The binder covered a face of the hydrogenase expression/formation protein HypC, from Sulfolobaceae, made of short strands and their connecting loops, where isoleucines lay among acidic and basic side chains. Every binding effect described here is a prediction, and the structures too were computed rather than measured.

Target sequence: MEYDPYDIAHVGKIIEIQGEEARVDFNGIIRNVKISLVNAKVGDYVLVHAGYAIKVLNAEEVEEDLKNKLKSLLSD

Starting antibody Fv: VH: EVQLQQSGAELVRPGSSVKISCKGSGYDFTNGSMNWVKQRPGQGLEWIGQINFGLGSANYNGKFKGKATLTADKSSSTAYMQLSSLTSEDSAVYFCASFLWWDDEYSSFWGQGTSVTVSS VL: DIVLTQSPASLTVSLGQRATISCRASESVSDDFGSDLHWYQQKPGQPPKLLIYRASNLASGIPARFSGSGSRTDFTLTINPVEADDVATYYCQQGFYRLWTFGGGTKLEIK

Predicted starting complex, target first:
Amino acid sequence: MEYDPYDIAHVGKIIEIQGEEARVDFNGIIRNVKISLVNAKVGDYVLVHAGYAIKVLNAEEVEEDLKNKLKSLLSD
Amino acid sequence: EVQLQQSGAELVRPGSSVKISCKGSGYDFTNGSMNWVKQRPGQGLEWIGQINFGLGSANYNGKFKGKATLTADKSSSTAYMQLSSLTSEDSAVYFCASFLWWDDEYSSFWGQGTSVTVSS
Amino acid sequence: DIVLTQSPASLTVSLGQRATISCRASESVSDDFGSDLHWYQQKPGQPPKLLIYRASNLASGIPARFSGSGSRTDFTLTINPVEADDVATYYCQQGFYRLWTFGGGTKLEIK
Repeated sequence: MEYDPYDIAHVGKIIEIQGEEARVDFNGIIRNVKISLVNAKVGDYVLVHAGYAIKVLNAEEVEEDLKNKLKSLLSD
Repeated sequence: EVQLQQSGAELVRPGSSVKISCKGSGYDFTNGSMNWVKQRPGQGLEWIGQINFGLGSANYNGKFKGKATLTADKSSSTAYMQLSSLTSEDSAVYFCASFLWWDDEYSSFWGQGTSVTVSS
Repeated sequence: DIVLTQSPASLTVSLGQRATISCRASESVSDDFGSDLHWYQQKPGQPPKLLIYRASNLASGIPARFSGSGSRTDFTLTINPVEADDVATYYCQQGFYRLWTFGGGTKLEIK
């Protein structure tokens, strides 16, 4: 898989976990995401790139993501 | 052996409320969800909503907002659906359903159905 | 809401022949990780039973004469050969979006 440092990773909320997979809610679209690279629980927000959760976000990071999404919506 | 056991049939009057239960056994449902599905006699399947055991929150089909209230008791692995302000349109069989996906396996489990009859 | 349109609404086939059931989604229910489109069989007085999950995977205990194919918006359930035990109603269902939907159903009869 090629890495693009400007590629936008997506933030979503884990709503179900079974084994090393989770169902993640990306603002109404549900995706299966592999969580083998992180320690995550239901309710966590995760940064997802190429089908993998690569980071569990803290409260500050979640807040910043929400601000960016709102800013993007208002600009369009 | 995963099983979903629903509460028994209900015969109720218009304008009343009913609460049906769905108890899961044979698996830990705490990281999953329970779905509810309506089927009127001779009709198709209609998704009502989903209750998340871990989050305690529910998602609803817009048609059922204000009609159905989904709750769950994580400690007893039991999901509940309350239907309010009953009319004849609410007469149906109601199913609970859960999906389990482990490694290479994928299964769905359905309760036996709860018949609700609203009669005047 | 995503609408799943099944066709035909009913289907009559002879024993041993192929039955083909279509499900069309009003928006894509697929991405790079697959399709979240599932098929169920339901007989009168029984709950639905999972046949095919994620468009093409055969559920545990389901005979290999059932198969699924398709992606994005167009999906097909195939029963080949049709046996007497297959008399039932078949439903597609999507879980790709937070709000689930079912298709309208296809009733299979044998003549």

Residues are numbered sequentially along each chain, not by an antibody numbering scheme. Binder residues are marked heavy or light, and the others belong to the target. At the start, the heavy chain lay mainly over the target's Lys13 to Arg23 and Val42, while the light chain lay mainly over Arg23 to Arg31. This Fv served as the first working design.

Following the substitution of tyrosine in place of heavy Trp101, the binder was predicted to bind the target more weakly. In CDR-H3, the tryptophan had rested against the target's Gln18, Glu21, Ala22 and Arg23, with a backbone hydrogen bond to Gln18. The mutant could not be placed reliably, so its contacts were unknown. A single ring may have been too small to cover this patch. Tryptophan stayed.

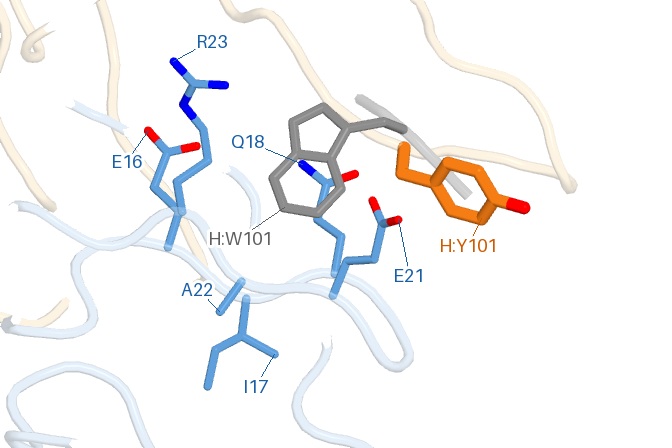
Tyrosine in place of heavy Trp101, overlaid on the earlier pose near Gln18, Glu21 and Arg23, with the old side chain gray, the new one orange and target residues blue. These views use one predicted model apiece and draw its polar contacts as dashes; the description keeps to bonds found in a majority of the models.

For leucine in place of light Arg98, predicted binding was higher. This CDR-L3 position gave up its salt bridge with the target's Asp25, but kept the backbone hydrogen bond with Gly28 and the contact with Ile30, a natural partner for leucine. Elsewhere, heavy Trp101 reached Asn32, light Asp36 switched its salt bridge from Arg23 to Arg31, and heavy Asp103 came close to the similarly charged Glu21. The source of the gain was unclear, but the Asp25 bridge appeared dispensable. This mutant became the working design.

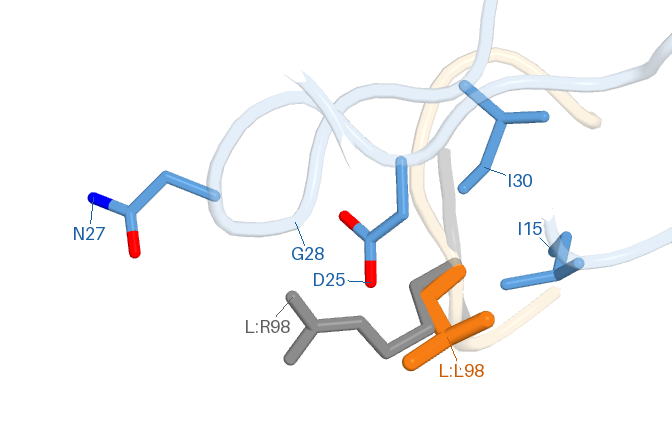
Leucine in place of light Arg98, with target Asp25, Gly28 and Ile30.

For predicted binding, phenylalanine in place of light Tyr97 was harmful. The tyrosine had leaned on the target's Ile29, whereas the phenylalanine only grazed Arg23 and Asn32. Heavy Tyr27 gained a hydrogen bond to Gln18, but heavy Trp101 lost its hold on Glu21 and Ala22. The contacts did not explain why removing a hydroxyl should have had such reach. The substitution was dropped.

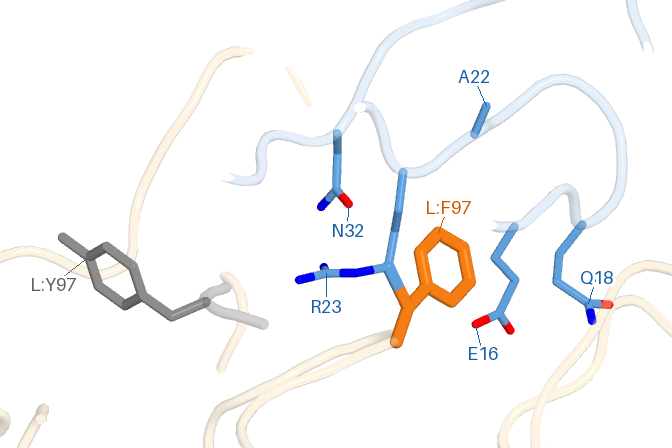
Phenylalanine in place of light Tyr97, with the old binder overlaid on the new pose near target Arg23 and Asn32.

Asparagine in place of heavy Leu100 was expected to leave the complex about as strong as before. The leucine, in CDR-H3, had sat against the target's Gln18, which the asparagine hardly reached. Heavy Trp101 exchanged a hydrogen bond to Glu21 for one to Glu16, and heavy Tyr27 bonded to Gln18. These adjustments may have offset the lost contact. The working design kept leucine.

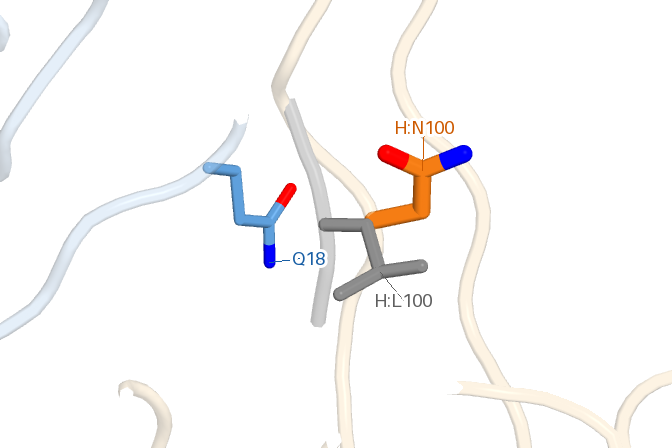
Asparagine in place of heavy Leu100, beside target Gln18.

With tyrosine in place of heavy Ser33, alanine in place of light Gly34 and methionine in place of light Phe96, the binder was predicted to bind more weakly. In CDR-H1, the serine's hydrogen bond to the target's Glu16 became a packing contact. The alanine, in CDR-L1, lost the glycine's faint touch on Arg31. Light Phe96 had lain against Ile29 and Arg31 while bonding backbone to backbone with Ile30, and methionine held none of these. The binder shifted on the target. No single substitution could be blamed, and none was kept.

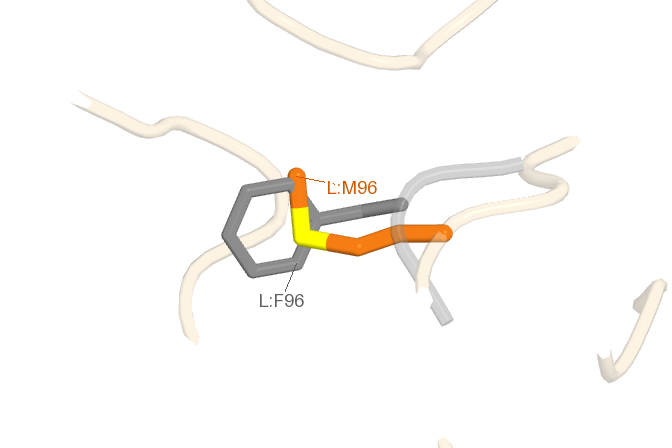
Methionine in place of light Phe96, with the old binder overlaid on the new pose and no target residue near enough to draw.

For glutamate in place of light Gly95, alanine in place of light Phe96 and serine in place of light Tyr97, modelled binding was lower. The glutamate formed a salt bridge with the target's Arg23, which the glycine had only skimmed. The alanine and serine, however, just brushed Ile30, and the aromatic contacts with Ile29 and Arg31 vanished along with the backbone bond to Ile30. The new charge pair apparently could not make up for these losses in CDR-L3. The mutant was set aside.

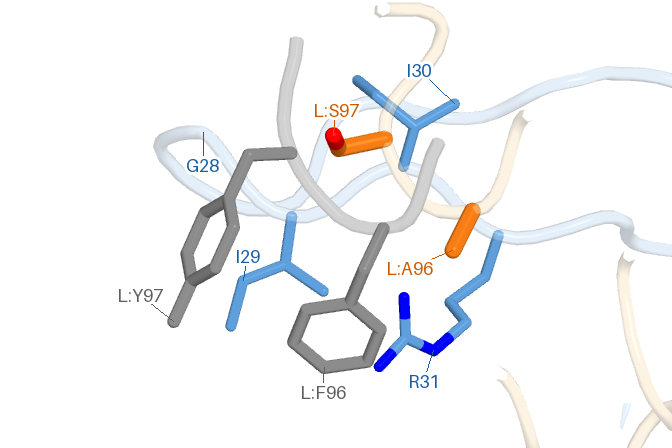
Alanine in place of light Phe96 and serine in place of light Tyr97, beside target Ile29, Ile30 and Arg31.

For computed binding, valine in place of heavy Leu100 was very harmful. No dependable placement emerged to compare with the leucine's contact on the target's Gln18. Since asparagine had been tolerated, loss of that contact seemed an insufficient explanation. Valine branches closer to the backbone than either leucine or asparagine, and may have distorted the loop carrying heavy Trp101. Leucine remained.

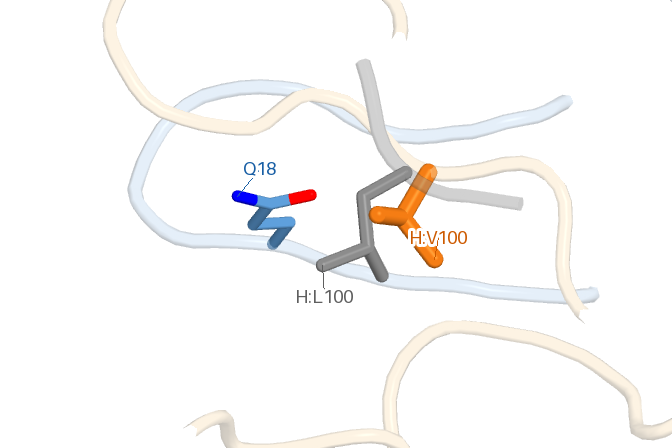
Valine in place of heavy Leu100, overlaid on the earlier pose beside target Gln18.

Methionine in place of light Phe96, this time alone, was expected to weaken the complex greatly. The contacts with the target's Ile29, Ile30 and Arg31 gave way to a glancing touch on Arg23. The binder shifted, parting heavy Leu55 from Lys13 and heavy Trp101 from Glu16 and Ala22. A flexible hydrophobic chain seemed a poor replacement for a flat ring, which can lie against both isoleucine and arginine. The substitution was discarded.

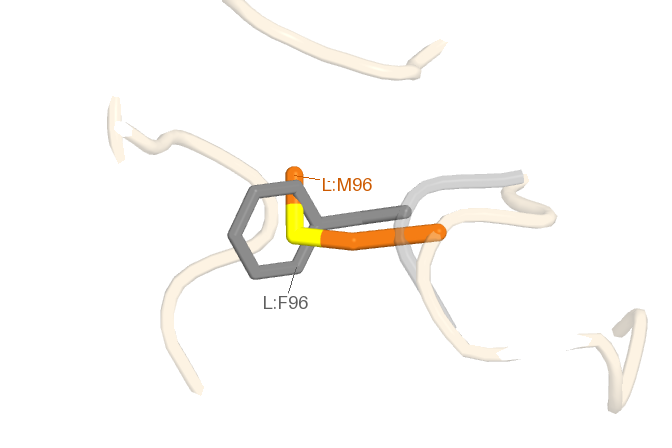
Methionine in place of light Phe96 as a single substitution, with the old binder overlaid on the new pose and no target residue within drawing range.

Following the substitution of aspartate in place of heavy Asn52, the binder was predicted to bind far more weakly. The CDR-H2 asparagine had made a hydrogen bond to the backbone of the target's Ile15, and the mutant's position on the target was uncertain. Aspartate has nearly the same shape, but lacks the amide's hydrogen donor and would put negative charge near Glu16. Either might have contributed. Asparagine stayed.

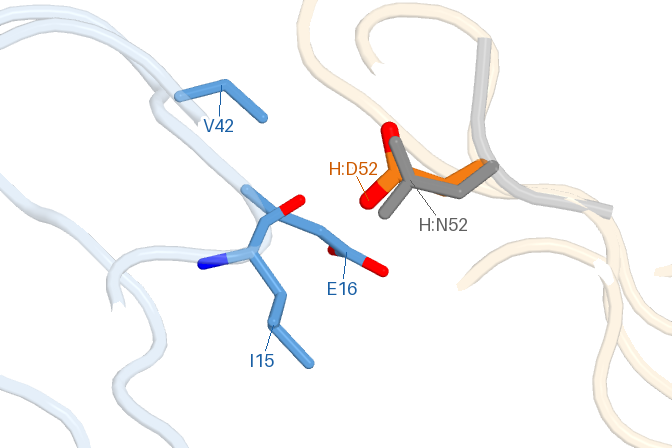
Aspartate in place of heavy Asn52, overlaid on the earlier pose near target Ile15, Glu16 and Val42.

For histidine in place of heavy Asp103, leucine in place of light Asp36 and valine in place of light Phe96, predicted binding was much lower. Heavy Asp103, in CDR-H3, had formed a salt bridge with the target's Lys34 and a backbone hydrogen bond to Glu21, while light Asp36 had paired with Arg31. The mutant yielded no trustworthy arrangement. Removing the ring of light Phe96 was a plausible cause, but the substitutions could not be separated. None was carried forward.

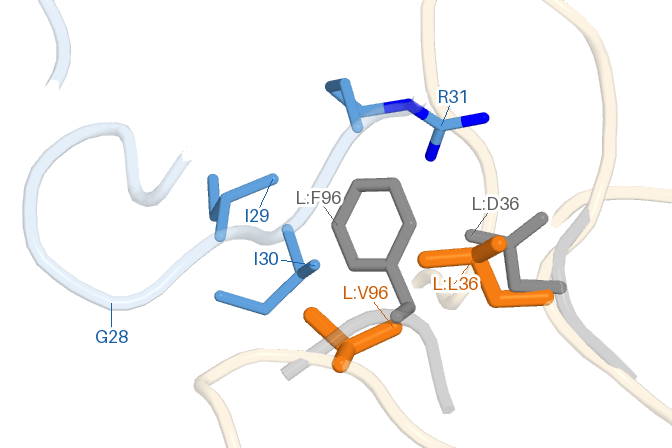
Valine in place of light Phe96 and leucine in place of light Asp36, overlaid on the earlier pose near target Ile29, Ile30 and Arg31.

For modelled binding, leucine in place of light Phe96 was severely harmful. Leucine kept no lasting contact where the ring had met the target's Ile29 and Arg31, and the salt bridge from light Asp36 to Arg31 also went. Together with the methionine result, this suggested that the position needed aromatic shape as well as hydrophobicity. Phenylalanine was retained.

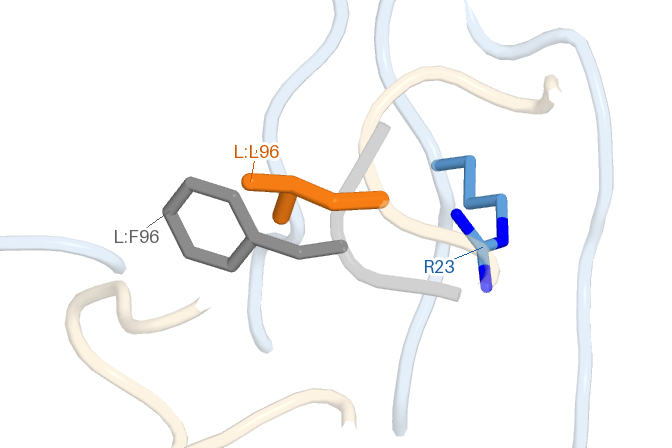
Leucine in place of light Phe96, with the old binder overlaid on the new pose near target Arg23.

Serine in place of heavy Asp103 was expected to strengthen the complex. The aspartate's salt bridge with the target's Lys34 and its backbone hydrogen bond to Glu21 were both lost, but so was the close approach of its negative charge to Glu21. The small, neutral serine made only slight contact there, and heavy Trp101 gained a contact with Ile17. Relief of the repulsion probably outweighed the lost bonds. This mutant became the working design.

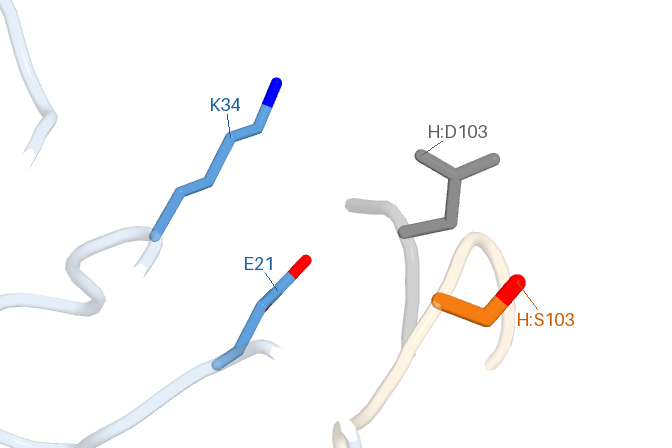
Serine in place of heavy Asp103, with target Glu21 and Lys34.

With tyrosine in place of heavy Asn52, the binder was predicted to bind more weakly. The ring settled against the target's Ile15, but the hydrogen bond to that residue's backbone disappeared. Heavy Ser33 gained a backbone hydrogen bond to Glu16, apparently without full compensation. As with aspartate, the loss of the amide may have mattered. The working design was unchanged.

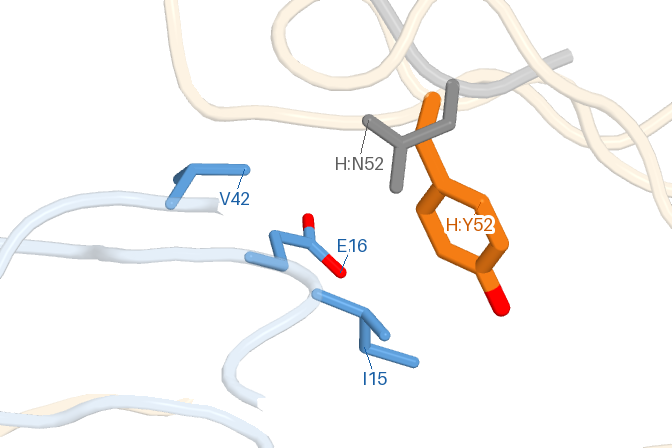
Tyrosine in place of heavy Asn52, near target Ile15, Glu16 and Val42.

For histidine in place of heavy Tyr27, phenylalanine in place of light Tyr97 and arginine in place of light Leu98, computed binding was higher. In CDR-H1, histidine gave up the tyrosine's hydrogen bond and packing with the target's Gln18. The phenylalanine stayed on Ile29 this time, and the arginine restored the salt bridge with Asp25 while keeping the Gly28 and Ile30 contacts. Heavy Ser33 also pressed against Glu16. Both light-chain residues had fared worse than their alternatives in earlier single comparisons, so their effects may have depended on context, and no substitution could take the credit. All three entered the working design.

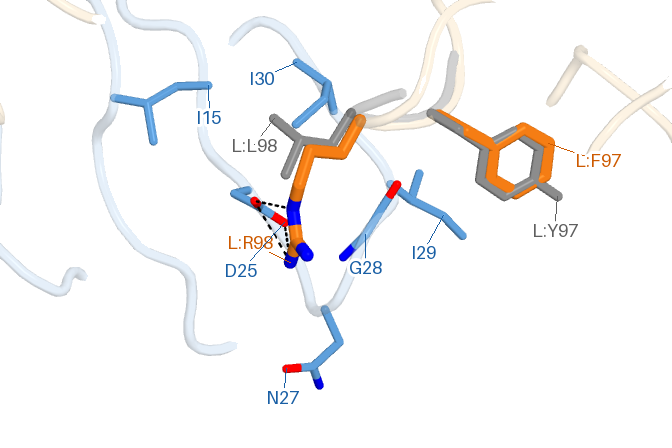
Arginine in place of light Leu98 and phenylalanine in place of light Tyr97, with target Asp25, Gly28, Ile29 and Ile30.

For predicted binding, the combination of tyrosine in place of heavy His27, asparagine in place of heavy Asp28 and tyrosine in place of heavy Asn52 was inconsequential. Heavy Tyr27 regained its hydrogen bond to the target's Gln18, while heavy position 28 stayed out of steady contact. Heavy Tyr52 again lost the bond to the Ile15 backbone, now lying against both Ile15 and Glu16. Gains and losses may have cancelled, so the asparagine's bond did not seem indispensable. The mutant was not adopted.

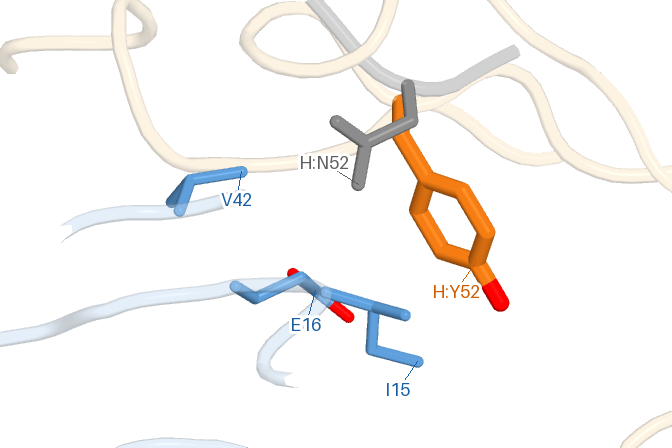
Tyrosine in place of heavy Asn52 in the combined mutant, near target Ile15, Glu16 and Val42.

Isoleucine in place of heavy Asn31, serine in place of heavy Trp101 and leucine in place of light Arg98 were together expected to weaken the complex greatly. The CDR-H1 asparagine had touched the target's Ile17 and Val42, with a backbone bond to Ile17. The tryptophan had by now spanned Glu16 to Gln18, Glu21 to Arg23, and Asn32, and the arginine had paired with Asp25. The mutant could not be positioned with any certainty. Losing the indole was a likely cause, given the earlier tyrosine result, but was not isolated here. The substitutions were dropped.

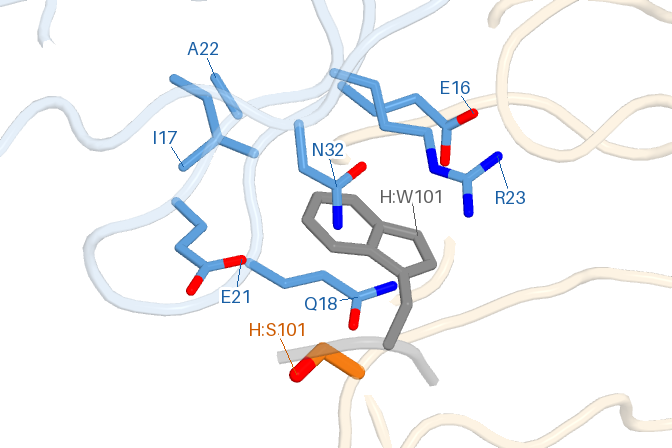
Serine in place of heavy Trp101, overlaid on the earlier pose among target Glu16, Gln18, Glu21, Arg23 and Asn32.

Following the substitution of aspartate in place of light Phe33, the binder was predicted to bind far more weakly. The CDR-L1 phenylalanine had only brushed the target's Arg31 and Gly51. The aspartate lay against Arg31, and light Asp32 gained a salt bridge with it, but the binder shifted, separating heavy Ser33 from Glu16, heavy Leu55 from Lys13 and heavy Trp102 from Glu21. More charge in this already acidic loop may have pulled the binder out of register. Phenylalanine stayed.

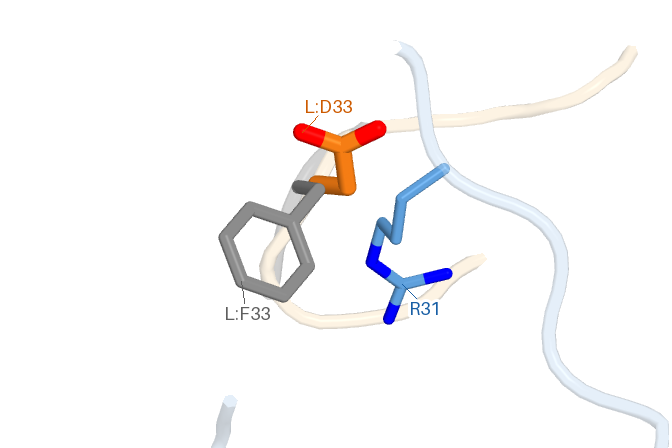
Aspartate in place of light Phe33, with the old binder overlaid on the new pose beside target Arg31.

The last working design was the best overall, with far better predicted binding than the start and a moderately confident modelled interface. It differed by histidine in place of heavy Tyr27, serine in place of heavy Asp103 and phenylalanine in place of light Tyr97, as light position 98 had returned to arginine.

Final Fv: VH: EVQLQQSGAELVRPGSSVKISCKGSGHDFTNGSMNWVKQRPGQGLEWIGQINFGLGSANYNGKFKGKATLTADKSSSTAYMQLSSLTSEDSAVYFCASFLWWSDEYSSFWGQGTSVTVSS VL: DIVLTQSPASLTVSLGQRATISCRASESVSDDFGSDLHWYQQKPGQPPKLLIYRASNLASGIPARFSGSGSRTDFTLTINPVEADDVATYYCQQGFFRLWTFGGGTKLEIK

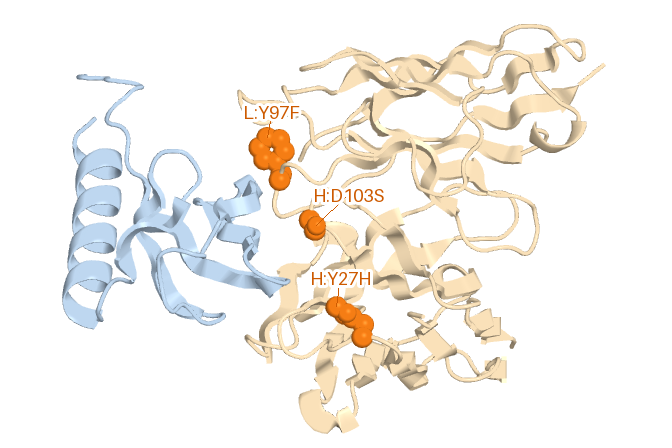
The whole final complex, with the target pale blue, the binder pale orange and side chains differing from the start as orange spheres.

The predictions favored large aromatic side chains at two sites: heavy Trp101 across the target strands around Gln18 and Arg23, and light Phe96 against Ile29 and Arg31. Backbone hydrogen bonds accompanied them, from heavy Asn31 to Ile17, light Phe96 to Ile30 and light Arg98 to Gly28. The models preferred a neutral amide at heavy 52 for the Ile15 backbone, and a small neutral residue at heavy 103 beside Glu21. At light 97 and 98, the choice of tyrosine or phenylalanine, and of leucine or arginine, appeared to depend on the rest of the design.

The predictions disfavored shrinking heavy Trp101, aliphatic replacements for light Phe96, valine at heavy 100, and aspartate at heavy 52, heavy 103 or light 33. A salt bridge alone was a poor guide: predicted binding fell in several mutants that gained one, and rose in others that gave one up.